# Mutating a nanobody against a PAS domain-containing protein

The target, a PAS domain-containing protein from Dictyosteliales (possibly one domain of it): MVEISEEFCKILGYSSIQHFDESHVGNNVIWDDLVHPQIIPFTNRYAMEALVKGLRSFQRPCIFRKSNGRYLSVNLLVQFDNDYTVFKTSILQQYSEVSHDLSGEYIVREFRGKQACLELDDTFI

The starting nanobody binder, numbered sequentially along its chain: QVQLVESGGGLVQAGGSLRLSCAASGATSSISFMTWFRQAPGKEREFVAAVEGSGDSATYLPSVKGRFTISRDNAKNTVYLQMSSLKPEDTAVYYCGGFVFSIRGGRLGPAYWGQGTQVTVSS

The predicted pose of the binder on its target:
Amino acid sequence: MVEISEEFCKILGYSSIQHFDESHVGNNVIWDDLVHPQIIPFTNRYAMEALVKGLRSFQRPCIFRKSNGRYLSVNLLVQFDNDYTVFKTSILQQYSEVSHDLSGEYIVREFRGKQACLELDDTFI
Amino acid sequence: QVQLVESGGGLVQAGGSLRLSCAASGATSSISFMTWFRQAPGKEREFVAAVEGSGDSATYLPSVKGRFTISRDNAKNTVYLQMSSLKPEDTAVYYCGGFVFSIRGGRLGPAYWGQGTQVTVSS
């Protein structure tokens, strides 16, 4: 079960959880629908690394699409239950808004290893 | 909904090989990555391997890296775990799991689990 808090919705520019839900009616909204498309490959890799290490929580950079279509850079906390059947996400820190088009230099700097992973056949080290 | 069915478990001698299969059906396009976990009697469920839905990238528990290979056949919606150089400590029920990062209609993962398949490695 995925929990979305009132604070999460407010940070993304929705007035309430209900407003968020109404904005996505008829969709099975997945994580990739809310995340900046250029960083989607990192979503799975961070989760897979946490699973390898047996972690119940981790922090990661993320960029979300707000209700007004602009992009917001955040520090995200992800927490799993003991059996990895549910998770909770929380925004720990809001940073600045960022552009729709991210430079490769920015992506390497902020998401560390994206270029290296792709160039090294996407193997985690 | 997604259904996962494991097969290929059995009894094998140490040093032997075994190939597990996990057939996925249903709304499988939303699965972000497929996993294998295992659980031995009296122990917690342990991550074994994962592969992205695209099939481009895989990761492994350090103790199985180099011995196990996870792969995906997108045409068949099937994930495999090729196990070689098996050891008695690999004895466990192996579960296939599918992670779906859904904000509204699902849960993070694995959102879906198979029934498990027993692997027994005799010394």

All structures and binding outcomes here were predicted by computation, and none was measured in an assay.

## Ser32 to His

Binder Ser32, in CDR1, only grazed target Asn44. Following its mutation to His, the target was predicted to be bound about as well as by the starting design, which remained the running best. Histidine merely brushed target Asp32 and Asn44, so its extra bulk apparently found little use.

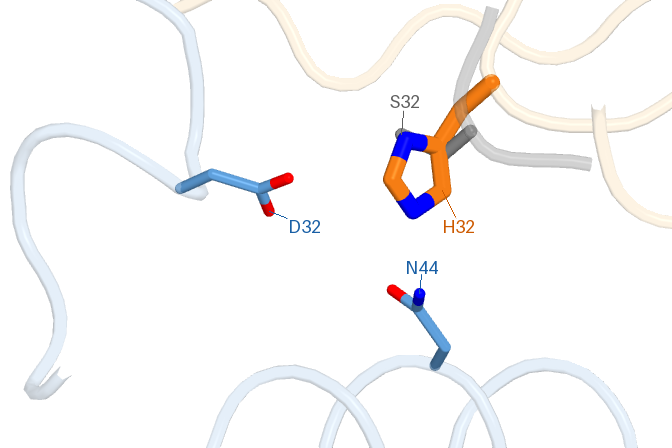
Ser32 to His beside target Asp32 and Asn44, with the old side chain gray, the new one orange and target residues blue. These views use one predicted model apiece and draw its polar contacts as dashes; only those that persist from model to model count as bonds in the text.

## Ser57 to Tyr

Binder Ser57, in CDR2, made slight contact with target Arg45 and Met48. With Tyr included, the mutant was predicted to outbind the running best, and replaced it. Tyrosine packed against both residues and hydrogen-bonded to target Glu49, as binder Thr59 now also did. A long ring with a polar tip probably suited this partly greasy, partly charged helix face.

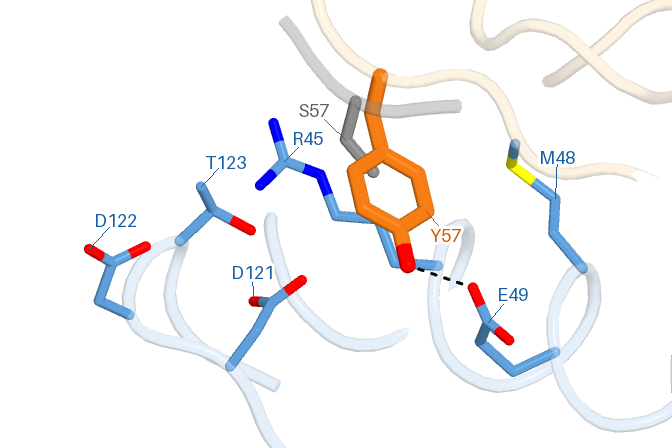
Ser57 to Tyr with target Arg45, Met48 and Glu49.

## Thr59 to His, Pro110 to Trp and Ala111 to Tyr

Binder Thr59 lay against target Met48, Glu49 and Val52, hydrogen-bonding to Glu49. In CDR3, Pro110 skimmed target Phe87, and Ala111 skimmed Tyr84 and Thr85. Swapped into the running best, the three mutations severely impaired predicted binding and were discarded. No reliable bound structure emerged. Three larger side chains may have crowded the interface, but none could be blamed individually.

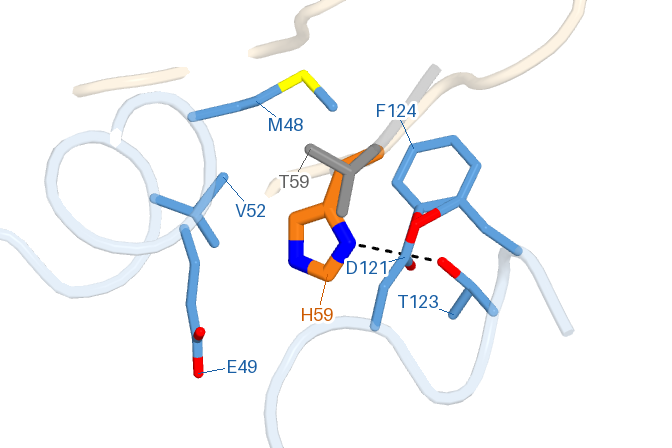
Thr59 to His with target Met48, Glu49 and Val52.

## Ser29 to Phe, Ile103 to Val and Pro110 to Arg

Binder Ser29 had no lasting contact, and Pro110 only brushed target Phe87. Ile103, in CDR3, packed against target Ile4, Phe20, Val29 and Leu34 and shared a backbone hydrogen bond with Val29. Following these mutations, the target was predicted to be bound better, and the mutant became the running best.

Phe29 reached target Asn28, Val103 sat against Trp31 and Leu34, and Arg110 lightly met Thr85 to Phe87. Binder framework Phe37 also gained contact with target Leu51. The added aromatic packing may have helped, but the credit could not be divided.

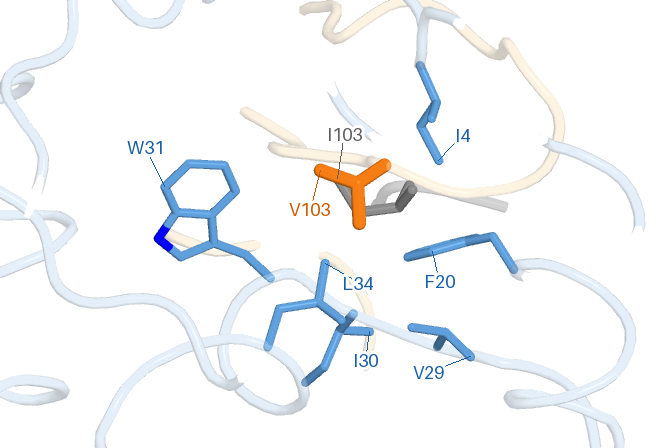
Ile103 to Val among target Ile4, Phe20, Val29, Trp31 and Leu34.

## Ser30 to Gly and Val103 to Phe

Binder Ser30 grazed target Ile30, while Val103 rested on Trp31 and Leu34. With both mutations included, the binder was predicted to track the running best closely, so neither was kept. Gly30 had no stable contact, whereas Phe103 added target Phe8, Ile30 and Phe64. This hydrophobic site evidently had room for a ring, yet wider contact brought no net gain in this pairing.

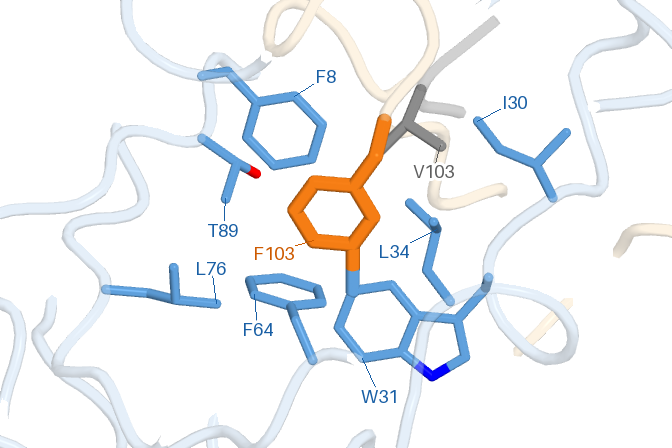
Val103 to Phe among target Phe8, Ile30, Trp31, Leu34 and Phe64.

## Phe101 to Ile and Gly109 to Leu

In CDR3, binder Phe101 packed against target Trp31, Ala47 and Phe87, and Gly109 shared a backbone hydrogen bond with Phe87. Swapped into the running best, these mutations impaired predicted binding and were dropped. Ile101 touched target Ile30 and Trp31 but lost Ala47 and Phe87. Leu109 lay against Val2 and Phe87, with its backbone bond now going to Val2. Either mutation might have displaced the loop.

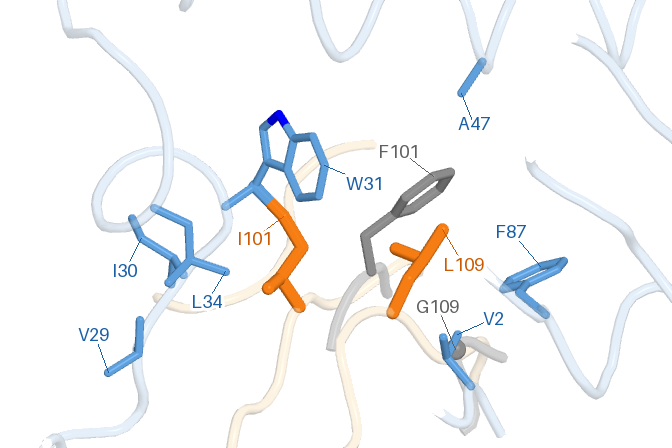
Phe101 to Ile and Gly109 to Leu with target Val2, Ile30, Trp31, Ala47 and Phe87.

## Glu52 to Gln and Thr59 to Leu

In CDR2, binder Glu52 formed a salt bridge with target Arg45 and touched Met48. Thr59 contacted Met48, Glu49 and Val52, hydrogen-bonding to Glu49. Following both mutations, the target was predicted to be bound about as well as before, and the running best stood. Gln52 made only glancing contacts, and Leu59 kept its packing on Met48 and Glu49. The salt bridge and hydrogen bond both vanished, suggesting that neither was essential.

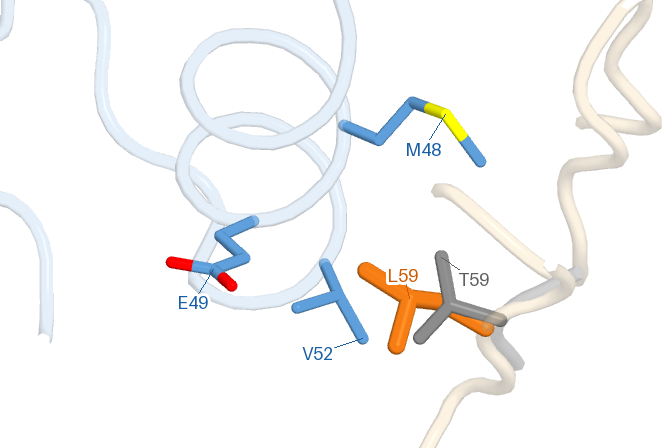
Thr59 to Leu with target Met48, Glu49 and Val52.

## Ser32 to Asn and Arg107 to Ala

The backbone of binder Ser32 hydrogen-bonded to target Asn44, while Arg107, in CDR3, only skimmed Val2 to Ile4. With these mutations included, the mutant was predicted to outbind the running best and took its place. Asn32 kept the backbone bond and added another hydrogen bond to Asn44. Ala107 lightly met target Glu3 and Phe87 to Thr89. The new bond, or the removal of a long and little-used side chain, could have explained the gain.

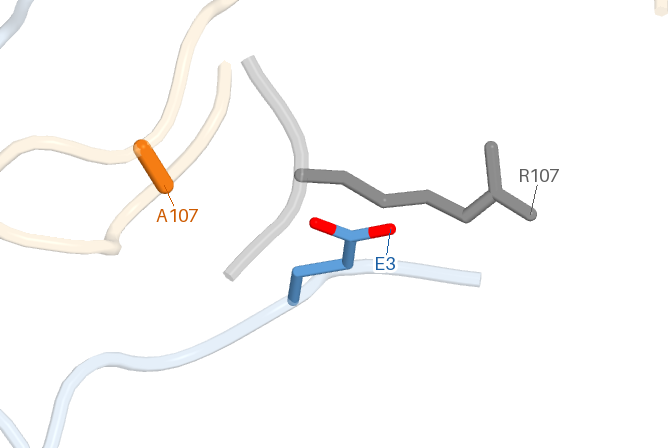
Arg107 to Ala near target Glu3, with the old binder laid onto the new pose.

## Tyr57 to Leu and Phe101 to Met

Binder Tyr57 lay on target Arg45 and Met48 and hydrogen-bonded to Glu49. Phe101 contacted Trp31, Thr43, Asn44, Ala47 and Phe87. Swapped into the running best, the pair weakened predicted binding and was not kept. Leu57 preserved the packing but had no hydroxyl for Glu49, and Met101 lost Thr43 and Asn44. Aliphatic chains seemed an incomplete substitute for at least one of the rings.

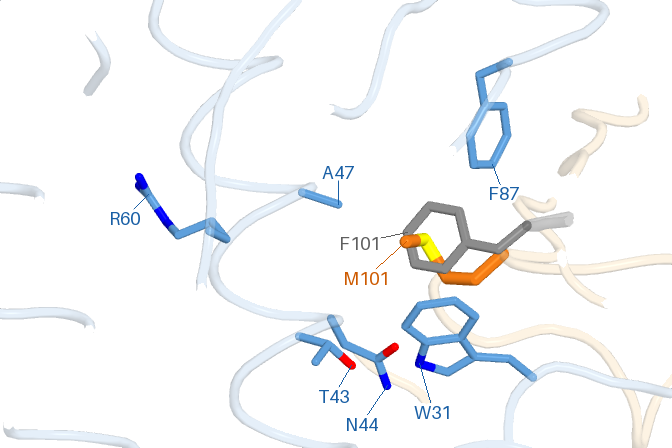
Phe101 to Met with target Trp31, Thr43, Asn44, Ala47 and Phe87.

## Tyr57 to Arg and Phe99 to Gly

Binder Tyr57 engaged target Arg45, Met48 and Glu49, and Phe99, in CDR3, packed against Leu51, Phe80 and Phe87. Following these mutations, the target was predicted to be bound far worse, so the running best stayed. The complex could not be modelled with confidence. Glycine may have left a hydrophobic cavity, and arginine may have been repelled by target Arg45.

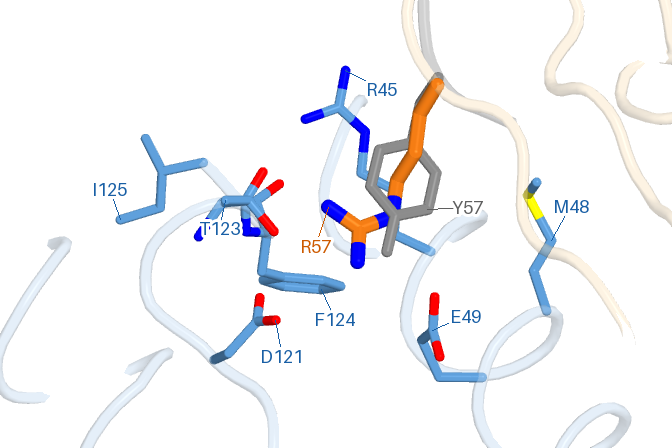
Tyr57 to Arg near target Arg45, Met48 and Glu49, with the mutant laid onto the earlier design's pose.

## Phe33 to Tyr and Ala111 to Val

Binder Phe33, in CDR1, lay along target Asn44, Ala47, Met48 and Leu51. Ala111 shared a backbone hydrogen bond with Thr85. With both mutations included, the binder was predicted to underperform the running best and was set aside. Tyr33 kept the same partners, and Val111 kept its bond while adding packing on Tyr84, Thr85 and Phe87. However, binder Phe37 lost target Leu51, and binder Phe99 lost target Phe87. The added bulk perhaps disturbed these neighboring rings.

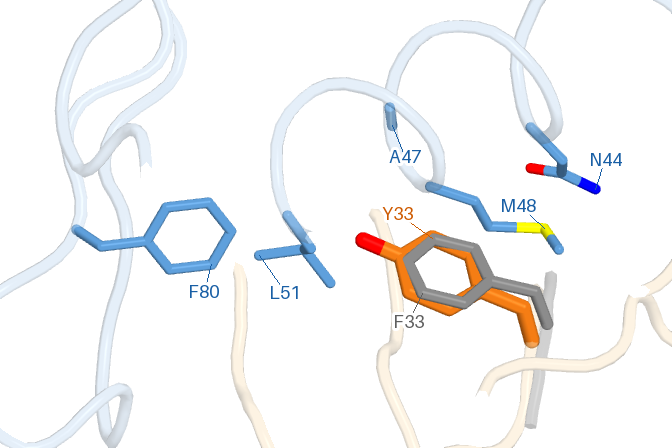
Phe33 to Tyr with target Asn44, Ala47, Met48 and Leu51.

## Arg104 to Leu and Gly105 to Asp

In CDR3, binder Arg104 brushed target Val2, Glu3 and Ile4, and Gly105 had no lasting contact. Swapped into the running best, the two mutations boosted predicted binding and were carried forward. Leu104 packed against all three target residues, while Asp105 touched Val2 and formed a backbone hydrogen bond with Glu3. Binder Asn32 switched its side-chain bond from target Asn44 to Asp32. Together, the mutations probably seated the loop more firmly along the target's largely nonpolar N-terminus.

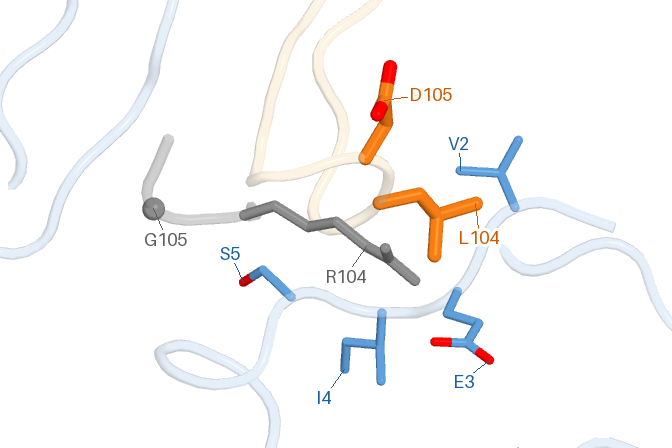
Arg104 to Leu and Gly105 to Asp along target Val2 to Ser5, with the old binder laid onto the new pose.

## Glu52 to Asp and Ala58 to Thr

Binder Glu52 touched target Pro41 and Met48 and formed a salt bridge with Arg45, while Ala58, also in CDR2, grazed Met48. Following these mutations, the target was predicted to be bound better, giving a new running best. Asp52 retained only the Met48 contact, and Thr58 still just grazed that residue. The contacts did not explain the gain.

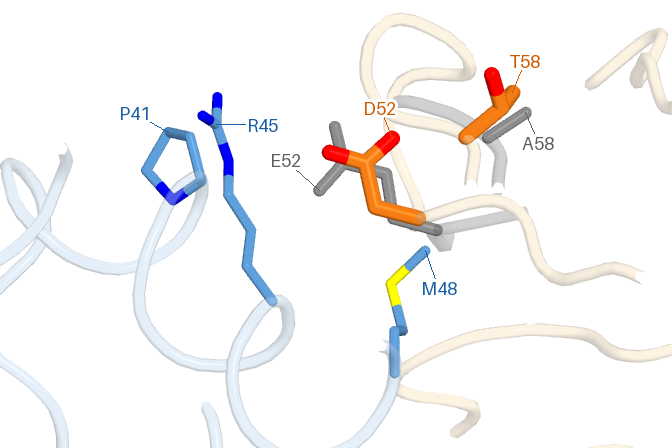
Glu52 to Asp and Ala58 to Thr with target Pro41, Arg45 and Met48.

## Ser102 to Thr and Ala107 to Pro

Binder Ser102 lightly met target Trp31. Ala107 by now packed against Phe8 and Thr89 and shared a backbone hydrogen bond with Thr89. With these mutations included, the binder was predicted to fall far short of the running best, and both were dropped. Thr102 touched target Val2, Pro107 only skimmed Val86, and binder Val103 lost its backbone bond to target Ser5. Proline restricts the backbone and lacks an amide hydrogen, so it plausibly disrupted the pairing, though Thr102 may have contributed.

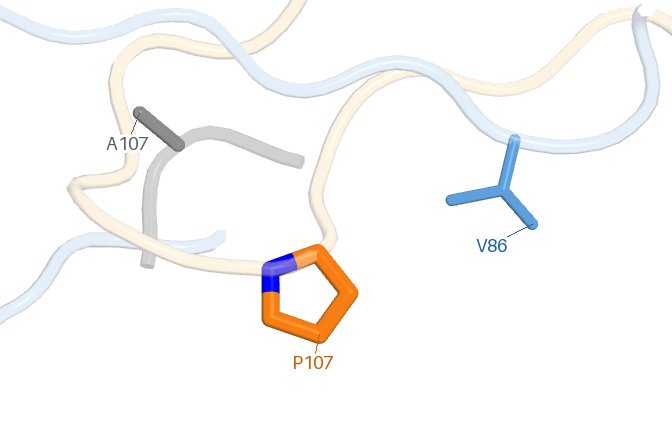
Ala107 to Pro near target Val86, with the old binder laid onto the new pose.

## Gly109 to Leu and Arg110 to Leu

Binder Gly109 shared a backbone hydrogen bond with target Phe87, and Arg110 rested on Val86. Swapped into the running best, the two leucines sharply impaired predicted binding and were discarded. Leu109 packed against target Phe80 and Phe87 without that bond, and Leu110 only brushed Phe87. Binder Phe99 lost target Phe80, and binder Phe101 lost Ala47 and Val78. A side chain at 109 may have intruded on the space these rings used.

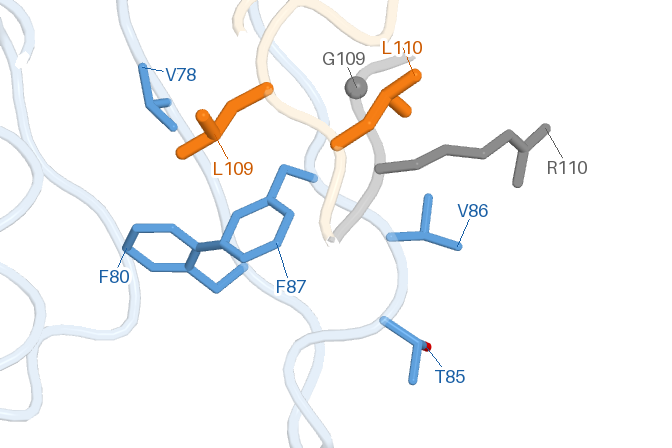
Gly109 to Leu and Arg110 to Leu with target Val78, Phe80, Val86 and Phe87.

## Val51 to Ile and Asp105 to Glu

Binder Val51, in CDR2, grazed target Met48. Asp105 touched Val2 and shared a backbone hydrogen bond with Glu3. Following these mutations, the target was predicted to be bound far worse, and the running best was retained. Ile51 behaved much like valine, but Glu105 lost both contacts and only skimmed Ser5. Binder Phe101 and Arg110 also lost packing, suggesting that CDR3 had shifted, although neither mutation was tested alone.

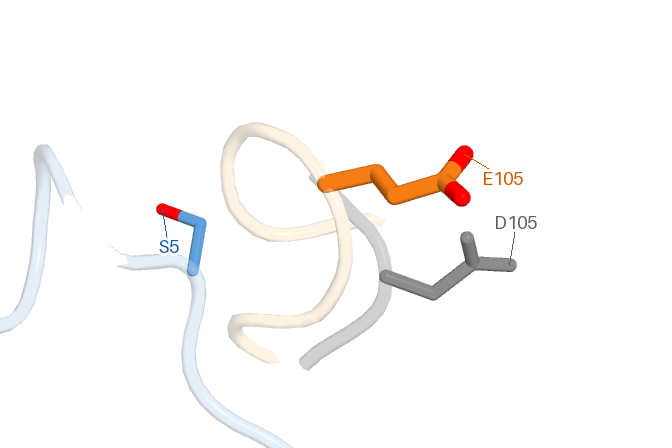
Asp105 to Glu near target Ser5, with the old binder laid onto the new pose.

## What this target wants from a binder

The overall best was the mutant that introduced Asp52 and Thr58. It had a confidently modelled interface and was predicted to bind far better than the starting design. It also carried the earlier mutations to Phe29, Asn32, Tyr57, Val103, Leu104, Asp105, Ala107 and Arg110.

Its sequence: QVQLVESGGGLVQAGGSLRLSCAASGATFSINFMTWFRQAPGKEREFVAAVDGSGDYTTYLPSVKGRFTISRDNAKNTVYLQMSSLKPEDTAVYYCGGFVFSVLDGALGRAYWGQGTQVTVSS

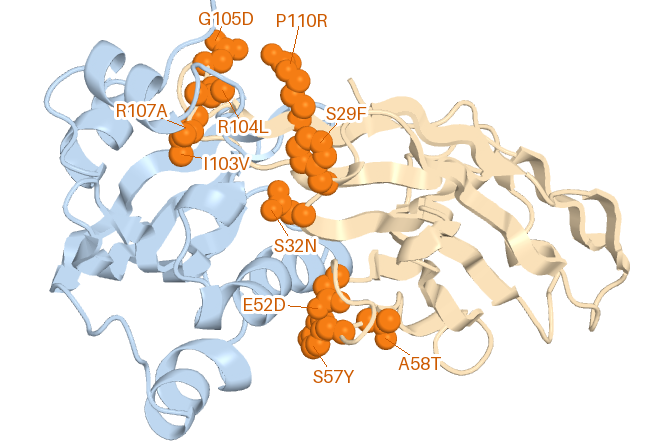
The final complex, with the target pale blue, the binder pale orange and side chains that differ from the start as orange spheres.

The predictions favored aromatic cover for the target's hydrophobic surface. Binder Phe33, Phe37 and Phe47 gathered around target Leu51, while Phe99 and Phe101 reached Phe80, Phe87 and Trp31. Binder Tyr57, the only gain isolated to one mutation, combined packing on target Arg45 and Met48 with a hydrogen bond to Glu49. A salt bridge from binder position 52 appeared dispensable.

In CDR3, the predictions favored hydrophobic side chains at 103 and 104, Asp at 105, and small residues at 107, 109 and 111. The backbones of these last three hydrogen-bonded to target Thr89, Phe87 and Thr85, respectively, while binder Val103 and Asp105 paired with target Ser5 and Glu3.

The predictions disfavored mutants that removed the rings at binder positions 57, 99 or 101, put Tyr at 33, Glu at 105 or Pro at 107, or added hydrophobic bulk at 109 to 111. Each of these came with other mutations, so the individual warnings remained inferences.